Antibody side chains against A-type ATP synthase subunit F

The target is subunit F of an A-type ATP synthase, a small component of the enzyme's central stalk. The site is a helix rich in charged residues, together with the loop that follows it and parts of the neighbouring strands.

Target sequence: MRVALVADFDTAIGFKLAGLKEVYAVTDGRQAEEVINKLTKNAEIGIIIITESLANQIRQYIKEKLYERLIPIIVEIPDKKWAPTAMEFIKDIVKRTIGIELLIG

Starting antibody Fv: VH: QVQLQQPGAELVQPGTSVRLSCKASGYTFTNYALHWVKQRPGQGLEWIGEIIPRDDETNYNEKFKTKATLTVDKSSSTAYMQLSSLTSEDSAVYYCTRMNPLSDDSGYWGQGTLVTVSA VL: DIQMTQSPASLSASVGETVTITCRASGNIIFFVAWYQQKQGKSPQLLVYNADQLADGVPSRFSGSESGTQYSLKINSLQPEDFGSYYCQHDYGDSSTFGSGTKLELK

This is the structural model for those sequences.
């Protein structure tokens, strides 16, 4: 099971530097939907992390297309500058949400 | 290891139909969309369409919408493409592929089936 | 549908040269672009995905880039095994399109 991030450019760079491999920088909700549509066609992605501002732009899409799915699980994170330790925060959220220890490989 | 197995060749007559198979192994069949691609001799690649085995959703290139029909058999991990009303324009190599521009772990192609339509 | 205009159609080059192949998309496809190499009689092989990410096992002399709606494949220090055909491909939305291809011939 893999984790993907869909976020603005600055957030995406921060998580890529912190070791997350599947990072997708987008500029708006329309692009976020397109990335998520592709990710859901391949069920190896079990968790999609998205910033709150992007999630808010696509709230109806999430509700209609993603809410009923077993996977992927959508995890929303705050819009803020993320330090190199951001992956520890993400690991903790994922562990609390689905009970699985996330490993960065 | 991921494999997509296709028969090597099909010799068919004009005006008939043919069903091409693509047997998947080495991965969970329902987890990935499968695509079909046409290549006429000496020419480029043409996307025919995709099928998502989990829910049988299909998307087609408009050019092939009435020519090709994509299906899957989940129990045998096999994708099928039926080509109808064959003409010489349908003589080509047909590939099945797990392609995805977002990830390199989905760049797997079958070896292709050469379909020859002869009078 | 979004079209991919690939150029050049053919290219002759010598070993050690650097070549660039381009594709222009007719609309915004962001990074939904892949590049493939195809040798005579073989299936296509993935070189680049996500517009600029090198696939595993592909030599580092290959690279992909994007600028606006233009996408490029660059091959530094061309080797004899690099000749063949090259294709860009978008997979944006519910459709996909390949560029028309570039035949790279060793001079």

Every structure here, and the effect of every sequence change, comes from computation rather than measurement. Antibody residues carry HC or LC for the heavy or light chain and are numbered sequentially along each chain; residues without a prefix are the target's.

Round 1 tries HC S103E in CDR-H3, where the serine only grazes R2. With this replacement, predicted binding comes out about equal to that of the parent sequence, meaning the best design so far. The glutamate forms a salt bridge with R2 and a hydrogen bond to N42, but it sits near the like-charged E22, and HC D105 loses its own bridge to R2. Gains and losses probably cancel, and the serine stays.

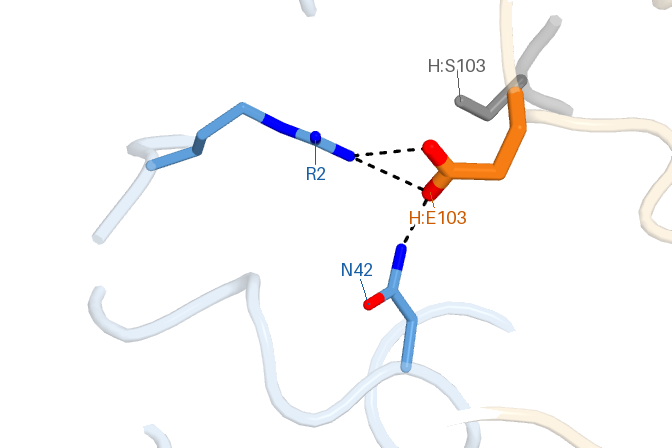
HC S103E beside R2 and N42, with the old side chain gray, the new one orange and target residues blue. In every panel, a dashed line is a polar contact in that particular model; the description keeps to bonds found in a majority of the models.

Round 2 tries LC Y92L in CDR-L3, where the tyrosine rests against E34. In this variant, interaction with the target is predicted to be strongly disfavoured. No reliable pose emerges, so there are no new contacts to inspect. The broad ring may support this loop against the helix better than leucine does.

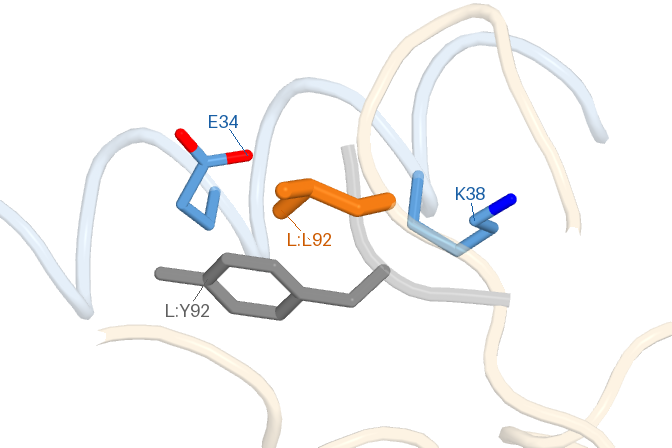
LC Y92L with target E34 and K38.

Round 3 combines LC N28R, LC F32R and LC G93R. The asparagine brushes Q31, the phenylalanine lies across E34, V35 and K38, and the glycine backbone hydrogen-bonds to E34 and K38. Once these replacements are made, the modelled interaction is severely undermined, and the Fv cannot be placed with confidence. Trading a ring for a positive charge beside K38 is a plausible cause, though nothing isolates it.

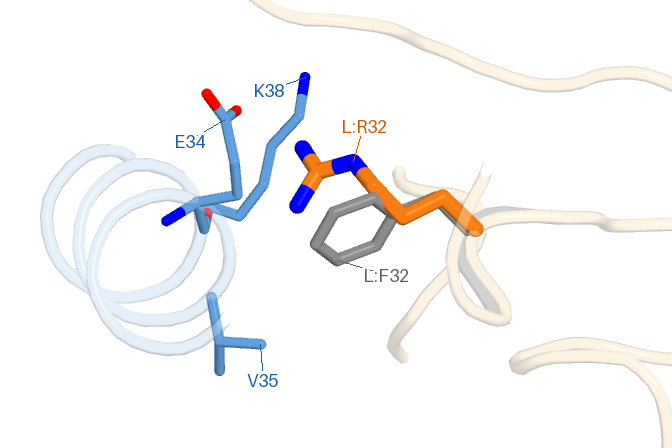
LC F32R laid onto the earlier design's pose, with E34, V35 and K38.

Round 4 tries HC E50S in CDR-H2, where the glutamate forms a salt bridge with K41. With serine here, predicted binding comes out far weaker than for the parent sequence. The pose becomes uncertain, probably because a short, neutral side chain cannot balance the lysine's charge.

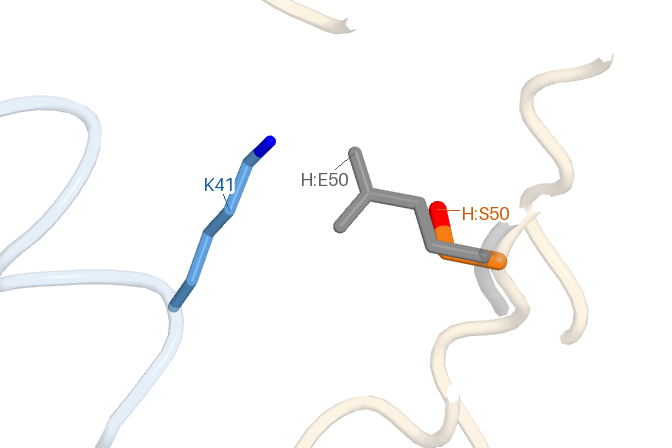
HC E50S laid onto the earlier design's pose, with K41.

Round 5 combines HC I52V, HC D55Q and HC S103E. In CDR-H2, the isoleucine leans on K41 and the aspartate has no consistent partner; the serine grazes R2. In this variant, interaction with the target is predicted to be favoured, and it becomes the parent sequence. HC V52 still meets K41, HC Q55 hydrogen-bonds to the T40 backbone, and HC E103 rests on N42 and hydrogen-bonds to it. HC R54 also settles against A43, while LC D94 loses its bridge to K41. Glutamine is longer than aspartate and can donate a hydrogen bond, which may suit the exposed backbone at the helix end, but the credit belongs to the set.

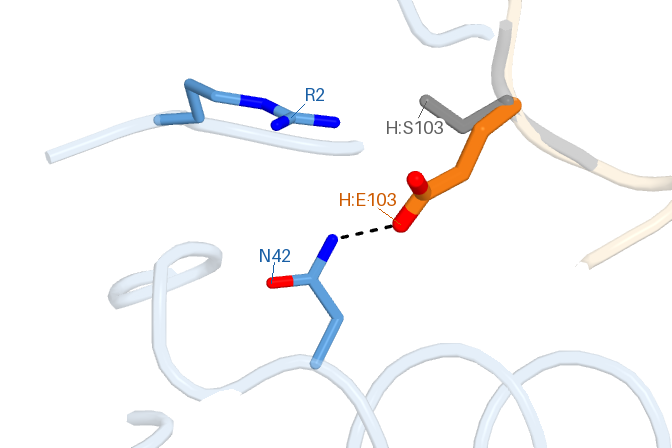
HC S103E with target R2 and N42.

Round 6 combines HC Y32H, HC Q55D, LC I30L and LC Y92L. HC Y32, in CDR-H1, touches N42 and E44 and hydrogen-bonds to the latter; the others contact the T40 backbone, Q31 and E34, respectively. Once these are made, the predicted interaction is undermined, so none is kept. The histidine holds E44 and the leucines retain the old packing partners, but HC D55 merely brushes R69. LC D91 loses its backbone bond to K38, although LC D94 picks up N37 and K41. The lost bonds to T40 and K38 may matter, as may LC Y92L, which is costly alone in round 2.

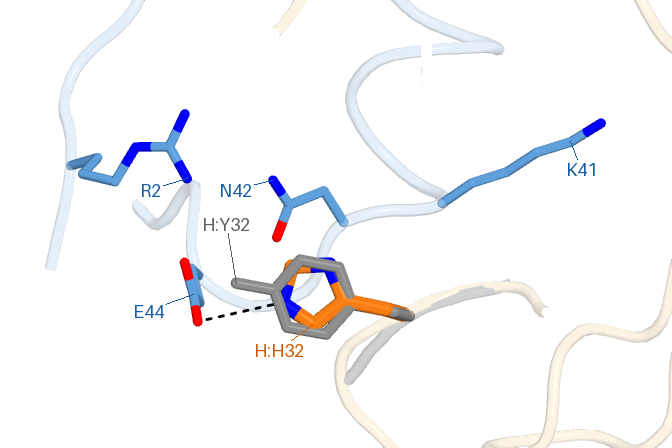
HC Y32H with target R2, K41, N42 and E44.

Round 7 combines HC R54G, HC Q55P, HC L102Y and LC D91R. The first two positions contact A43 and T40. HC L102 nestles among Y24, K38 and L39, with a backbone bond to Y24, while LC D91 holds K38 by a salt bridge and a backbone bond. With this set, computed binding comes out far weaker, and no dependable pose remains. Arginine probably repels K38 and tyrosine may crowd the leucine's space, but their effects cannot be separated from the CDR-H2 changes.

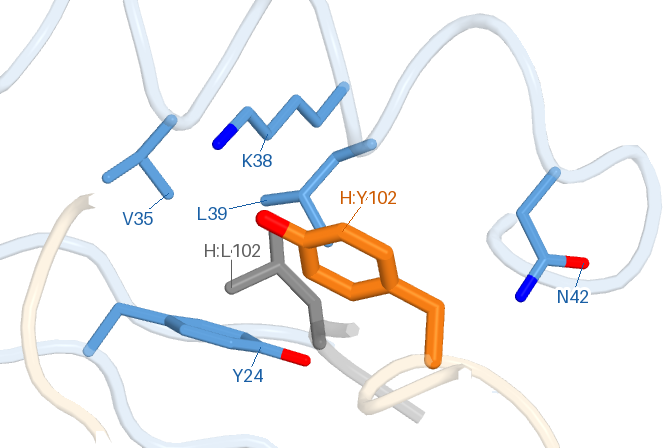
HC L102Y with target Y24, V35, K38, L39 and N42.

Round 8 combines HC E50Q, HC R54F, HC E103S and LC F31Y. The heavy-chain residues contact K41, A43 and N42, respectively, and LC F31 in CDR-L1 covers Y24 and V35. In this variant, interaction is expected to be strongly disfavoured. HC Q50 offers K41 only a neutral hydrogen bond, HC S103 grazes R2, and LC Y31 scarcely reaches V26 and V35. The HC L102 bond to Y24 and the LC D91 bridge to K38 both go. HC F54 spreads along T40 to A43 and LC D94 gains N37 and K41, but these additions apparently cannot repay the lost charge pairs and hydrophobic packing.

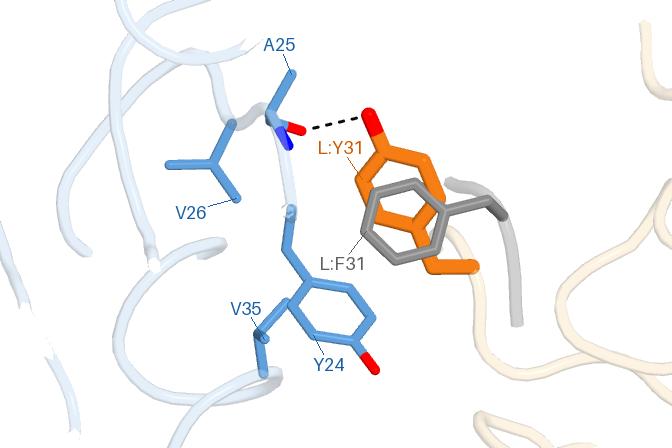
LC F31Y with target Y24, A25, V26 and V35.

Round 9 combines HC N31F, HC Y32F and LC D91R. The asparagine lies on A43, bonded backbone to backbone, the tyrosine touches N42 and hydrogen-bonds to E44, and the aspartate pairs with K38. Once these are made, the predicted interaction is badly undermined, leaving no trustworthy pose. Charge reversal beside K38 is again a suspect, and the phenylalanines also strip polar groups from a loop that faces polar residues.

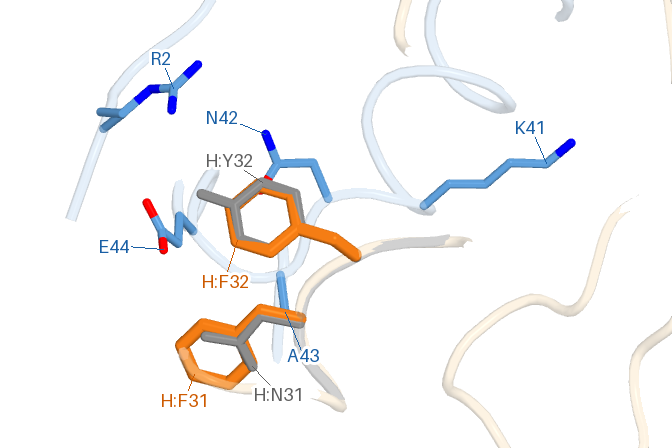
HC N31F and HC Y32F laid onto the earlier design's pose, with R2, K41, N42, A43 and E44.

Round 10 tries LC G93L alone, where the glycine backbone bonds to E34 and K38. With leucine here, predicted binding comes out far weaker than for the parent sequence. The placement is too uncertain to show why, but a purely hydrophobic side chain may be a poor match for this charged stretch of helix.

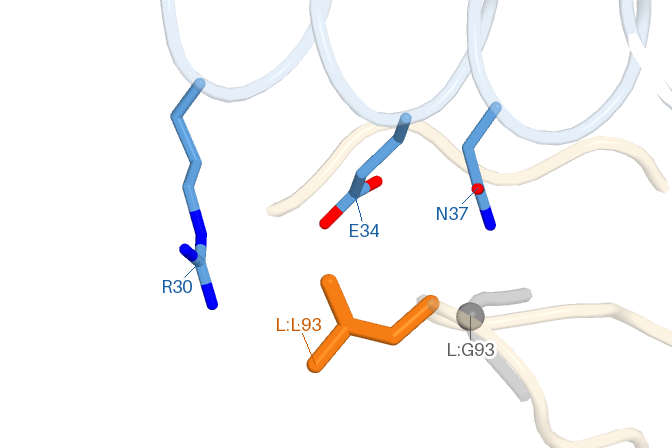
LC G93L with target R30, E34 and N37.

Round 11 tries HC Y32H alone, replacing the ring that lies against N42 and E44 and hydrogen-bonds to E44. In this variant, interaction is predicted to be favoured, and the histidine joins the parent sequence. It keeps the E44 bond while giving up the packing, so the contacts do not explain the gain; perhaps a smaller polar ring fits more easily. The setback in round 6 therefore probably comes from the accompanying replacements.

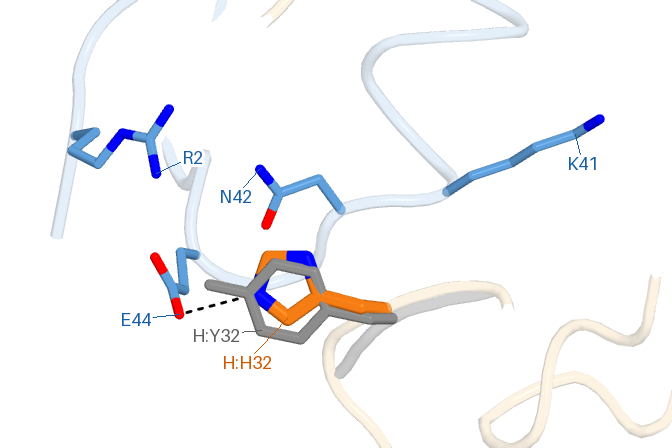
HC Y32H beside target R2, K41, N42 and E44.

Round 12 combines HC E50I, HC N59F, LC N28S and LC F31M. The glutamate pairs with K41, the asparagines skim K41 and Q31, respectively, and the phenylalanine now covers Y24, V26 and V35. Once these are made, the modelled interaction is greatly undermined. HC I50 touches K41 without answering its charge, HC F59 and LC M31 find no lasting partner, and LC S28 grazes R30. Backbone bonds from HC L102 to Y24 and LC D91 to K38 disappear, despite new contacts elsewhere with N37 and R69. As in round 8, losing both the acid and the phenylalanine packing is the likely trouble.

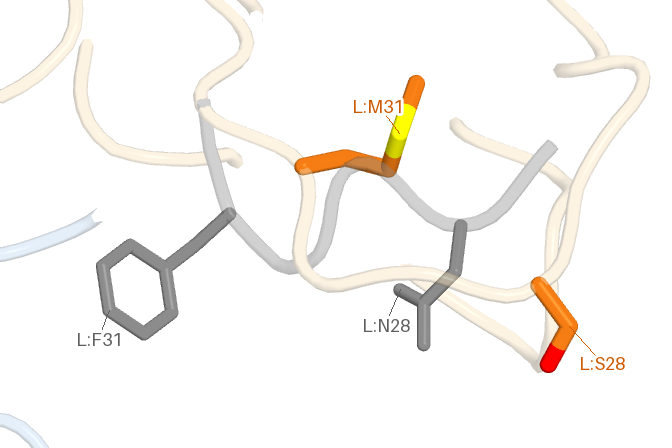
LC F31M and LC N28S, with the old binder laid onto the new pose and no target residue near enough to draw.

Round 13 combines LC I30Y, LC F31G and LC D91I. These positions meet Q31, the patch of Y24, V26 and V35, and K38, respectively. With this set, predicted binding comes out far weaker. The pose shifts: LC Y30 reaches D28, R30 and Q31, LC G31 loses the patch, and LC I91 holds K38 only through its backbone. CDR-H3 gains contact with K38 but loses its bond to Y24, its packing on N42 and the HC D105 bridge to R2. New contacts at the rim seem a poor substitute for the central ones.

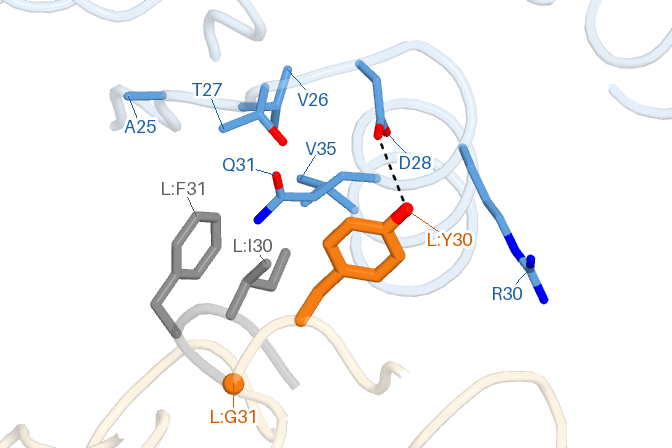
LC I30Y and LC F31G with target residues including V26, D28, R30, Q31 and V35.

Round 14 combines LC F31E, LC F32L and LC D91R. The neighbouring rings together cover Y24, V26, E34, V35 and K38, and the aspartate bridges to K38. In this variant, interaction is predicted to be heavily disfavoured, with no convincing pose. Putting a charge on the hydrophobic patch, shrinking the adjacent side chain and confronting lysine with arginine could each contribute.

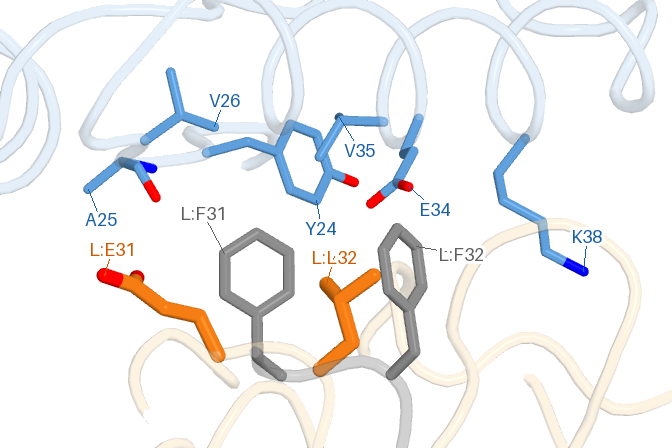
LC F32L and LC F31E with target Y24, A25, V26, E34, V35 and K38.

Round 15 combines HC P101T, LC I30L, LC G93R and LC D94N. The proline and aspartate have no steady partner in the parent sequence, the isoleucine touches Q31, and the glycine backbone bonds to E34 and K38. Once these are made, the predicted interaction is strengthened, and all four carry forward. LC R93 keeps the backbone bond to K38 and lies along E34 in a salt bridge, despite nearby R30. LC N94 hydrogen-bonds to N37 and K41, LC L30 still touches Q31, and HC T101 stays out of contact. Elsewhere, HC Q55 meets R69 and HC N100 meets K38, while HC E103 loses its N42 packing and nears E22. Unlike leucine, arginine can pair with E34, so chemistry probably matters more than size at LC 93, although its share of the gain is not isolated.

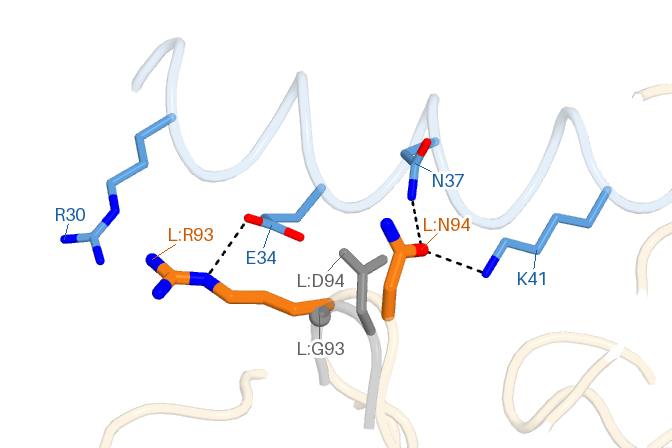
LC G93R and LC D94N with target R30, E34, N37 and K41.

Round 16 tries LC Q53L in CDR-L2, where the glutamine has no regular contact with the target. With leucine here, predicted binding comes out about equal, and the parent sequence stays. The leucine finds no partner either, which probably explains the indifference.

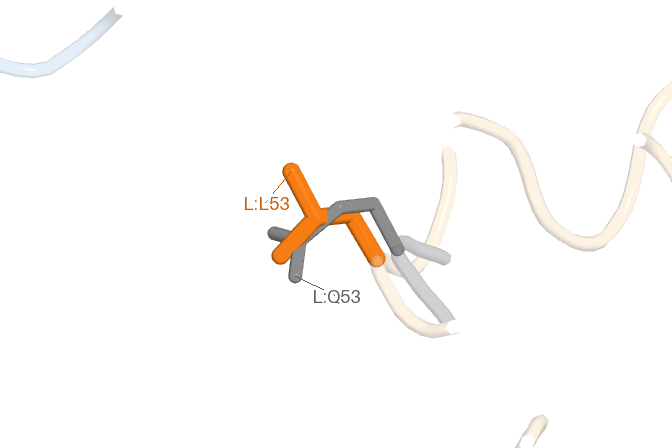
LC Q53L, with no target residue near enough to draw.

Round 17 combines LC L30G, LC F31I, LC Y92F and LC R93L. The leucine touches Q31, the phenylalanine covers Y24 and V35, the tyrosine rests on E34, and the arginine bridges to E34 while its backbone bonds to K38. In this variant, interaction is expected to be strongly disfavoured, and the pose is unresolved. Leucine at LC 93 echoes round 10, and thinner CDR-L1 packing may add to the damage.

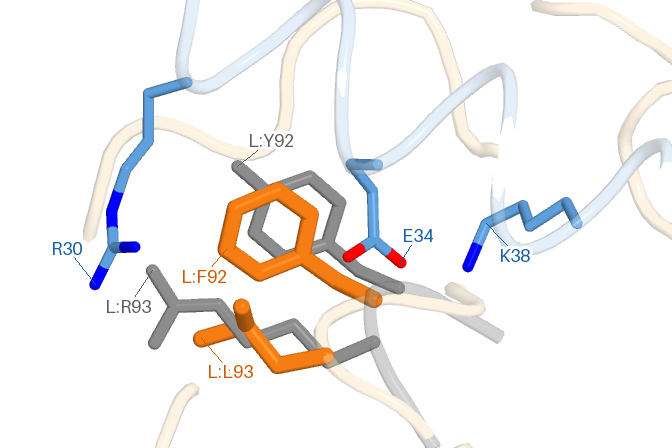
LC R93L and LC Y92F with target R30, E34 and K38.

Round 18 tries HC G107A near the end of CDR-H3, where the glycine makes no sustained target contact. Once it is made, the predicted interaction is preserved at about the level of the parent sequence, which is retained. The alanine also stays clear of the target. HC N100 loses a hydrogen bond to the K38 backbone, apparently at little cost.

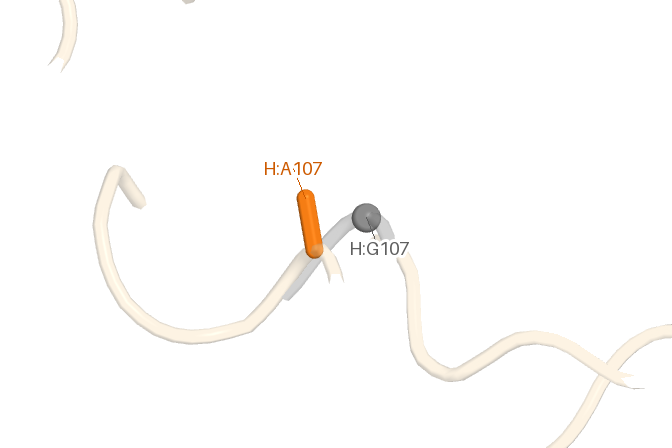
HC G107A, with no target residue close enough to show.

The best design overall is the one from round 15, with a confidently modelled interface and far stronger predicted binding than the start. It carries HC Y32H, HC I52V, HC D55Q, HC P101T, HC S103E, LC I30L, LC G93R and LC D94N.

Final sequence: VH: QVQLQQPGAELVQPGTSVRLSCKASGYTFTNHALHWVKQRPGQGLEWIGEIVPRQDETNYNEKFKTKATLTVDKSSSTAYMQLSSLTSEDSAVYYCTRMNTLEDDSGYWGQGTLVTVSA VL: DIQMTQSPASLSASVGETVTITCRASGNILFFVAWYQQKQGKSPQLLVYNADQLADGVPSRFSGSESGTQYSLKINSLQPEDFGSYYCQHDYRNSSTFGSGTKLELK

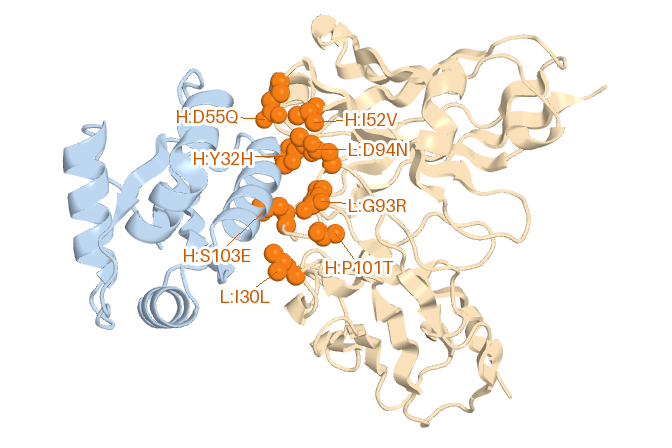
The whole final complex, with the target pale blue, the binder pale orange and side chains that differ from the start as orange spheres.

For this target, the predictions favour an acid facing each helix lysine: HC E50 for K41 and LC D91 for K38. They also favour hydrophobic cover over Y24, V35 and the stem of K38, supplied by LC F31, LC F32 and HC L102, with LC Y92 against E34. Single replacements support HC E50 and LC Y92; the case for the others rests on contacts and combined changes.

Around that core, the predictions favour polar partners: histidine at HC 32 for E44 and, as parts of improved sets, glutamine at HC 55 for the T40 backbone, arginine at LC 93 for E34, and asparagine at LC 94 for N37 and K41. A second acid near R2 brings no clear predicted gain alone. The predictions argue against removing the lysines' acidic partners, replacing the CDR-L1 phenylalanines, putting leucine at LC 93, or buying contacts at the rim at the expense of the centre.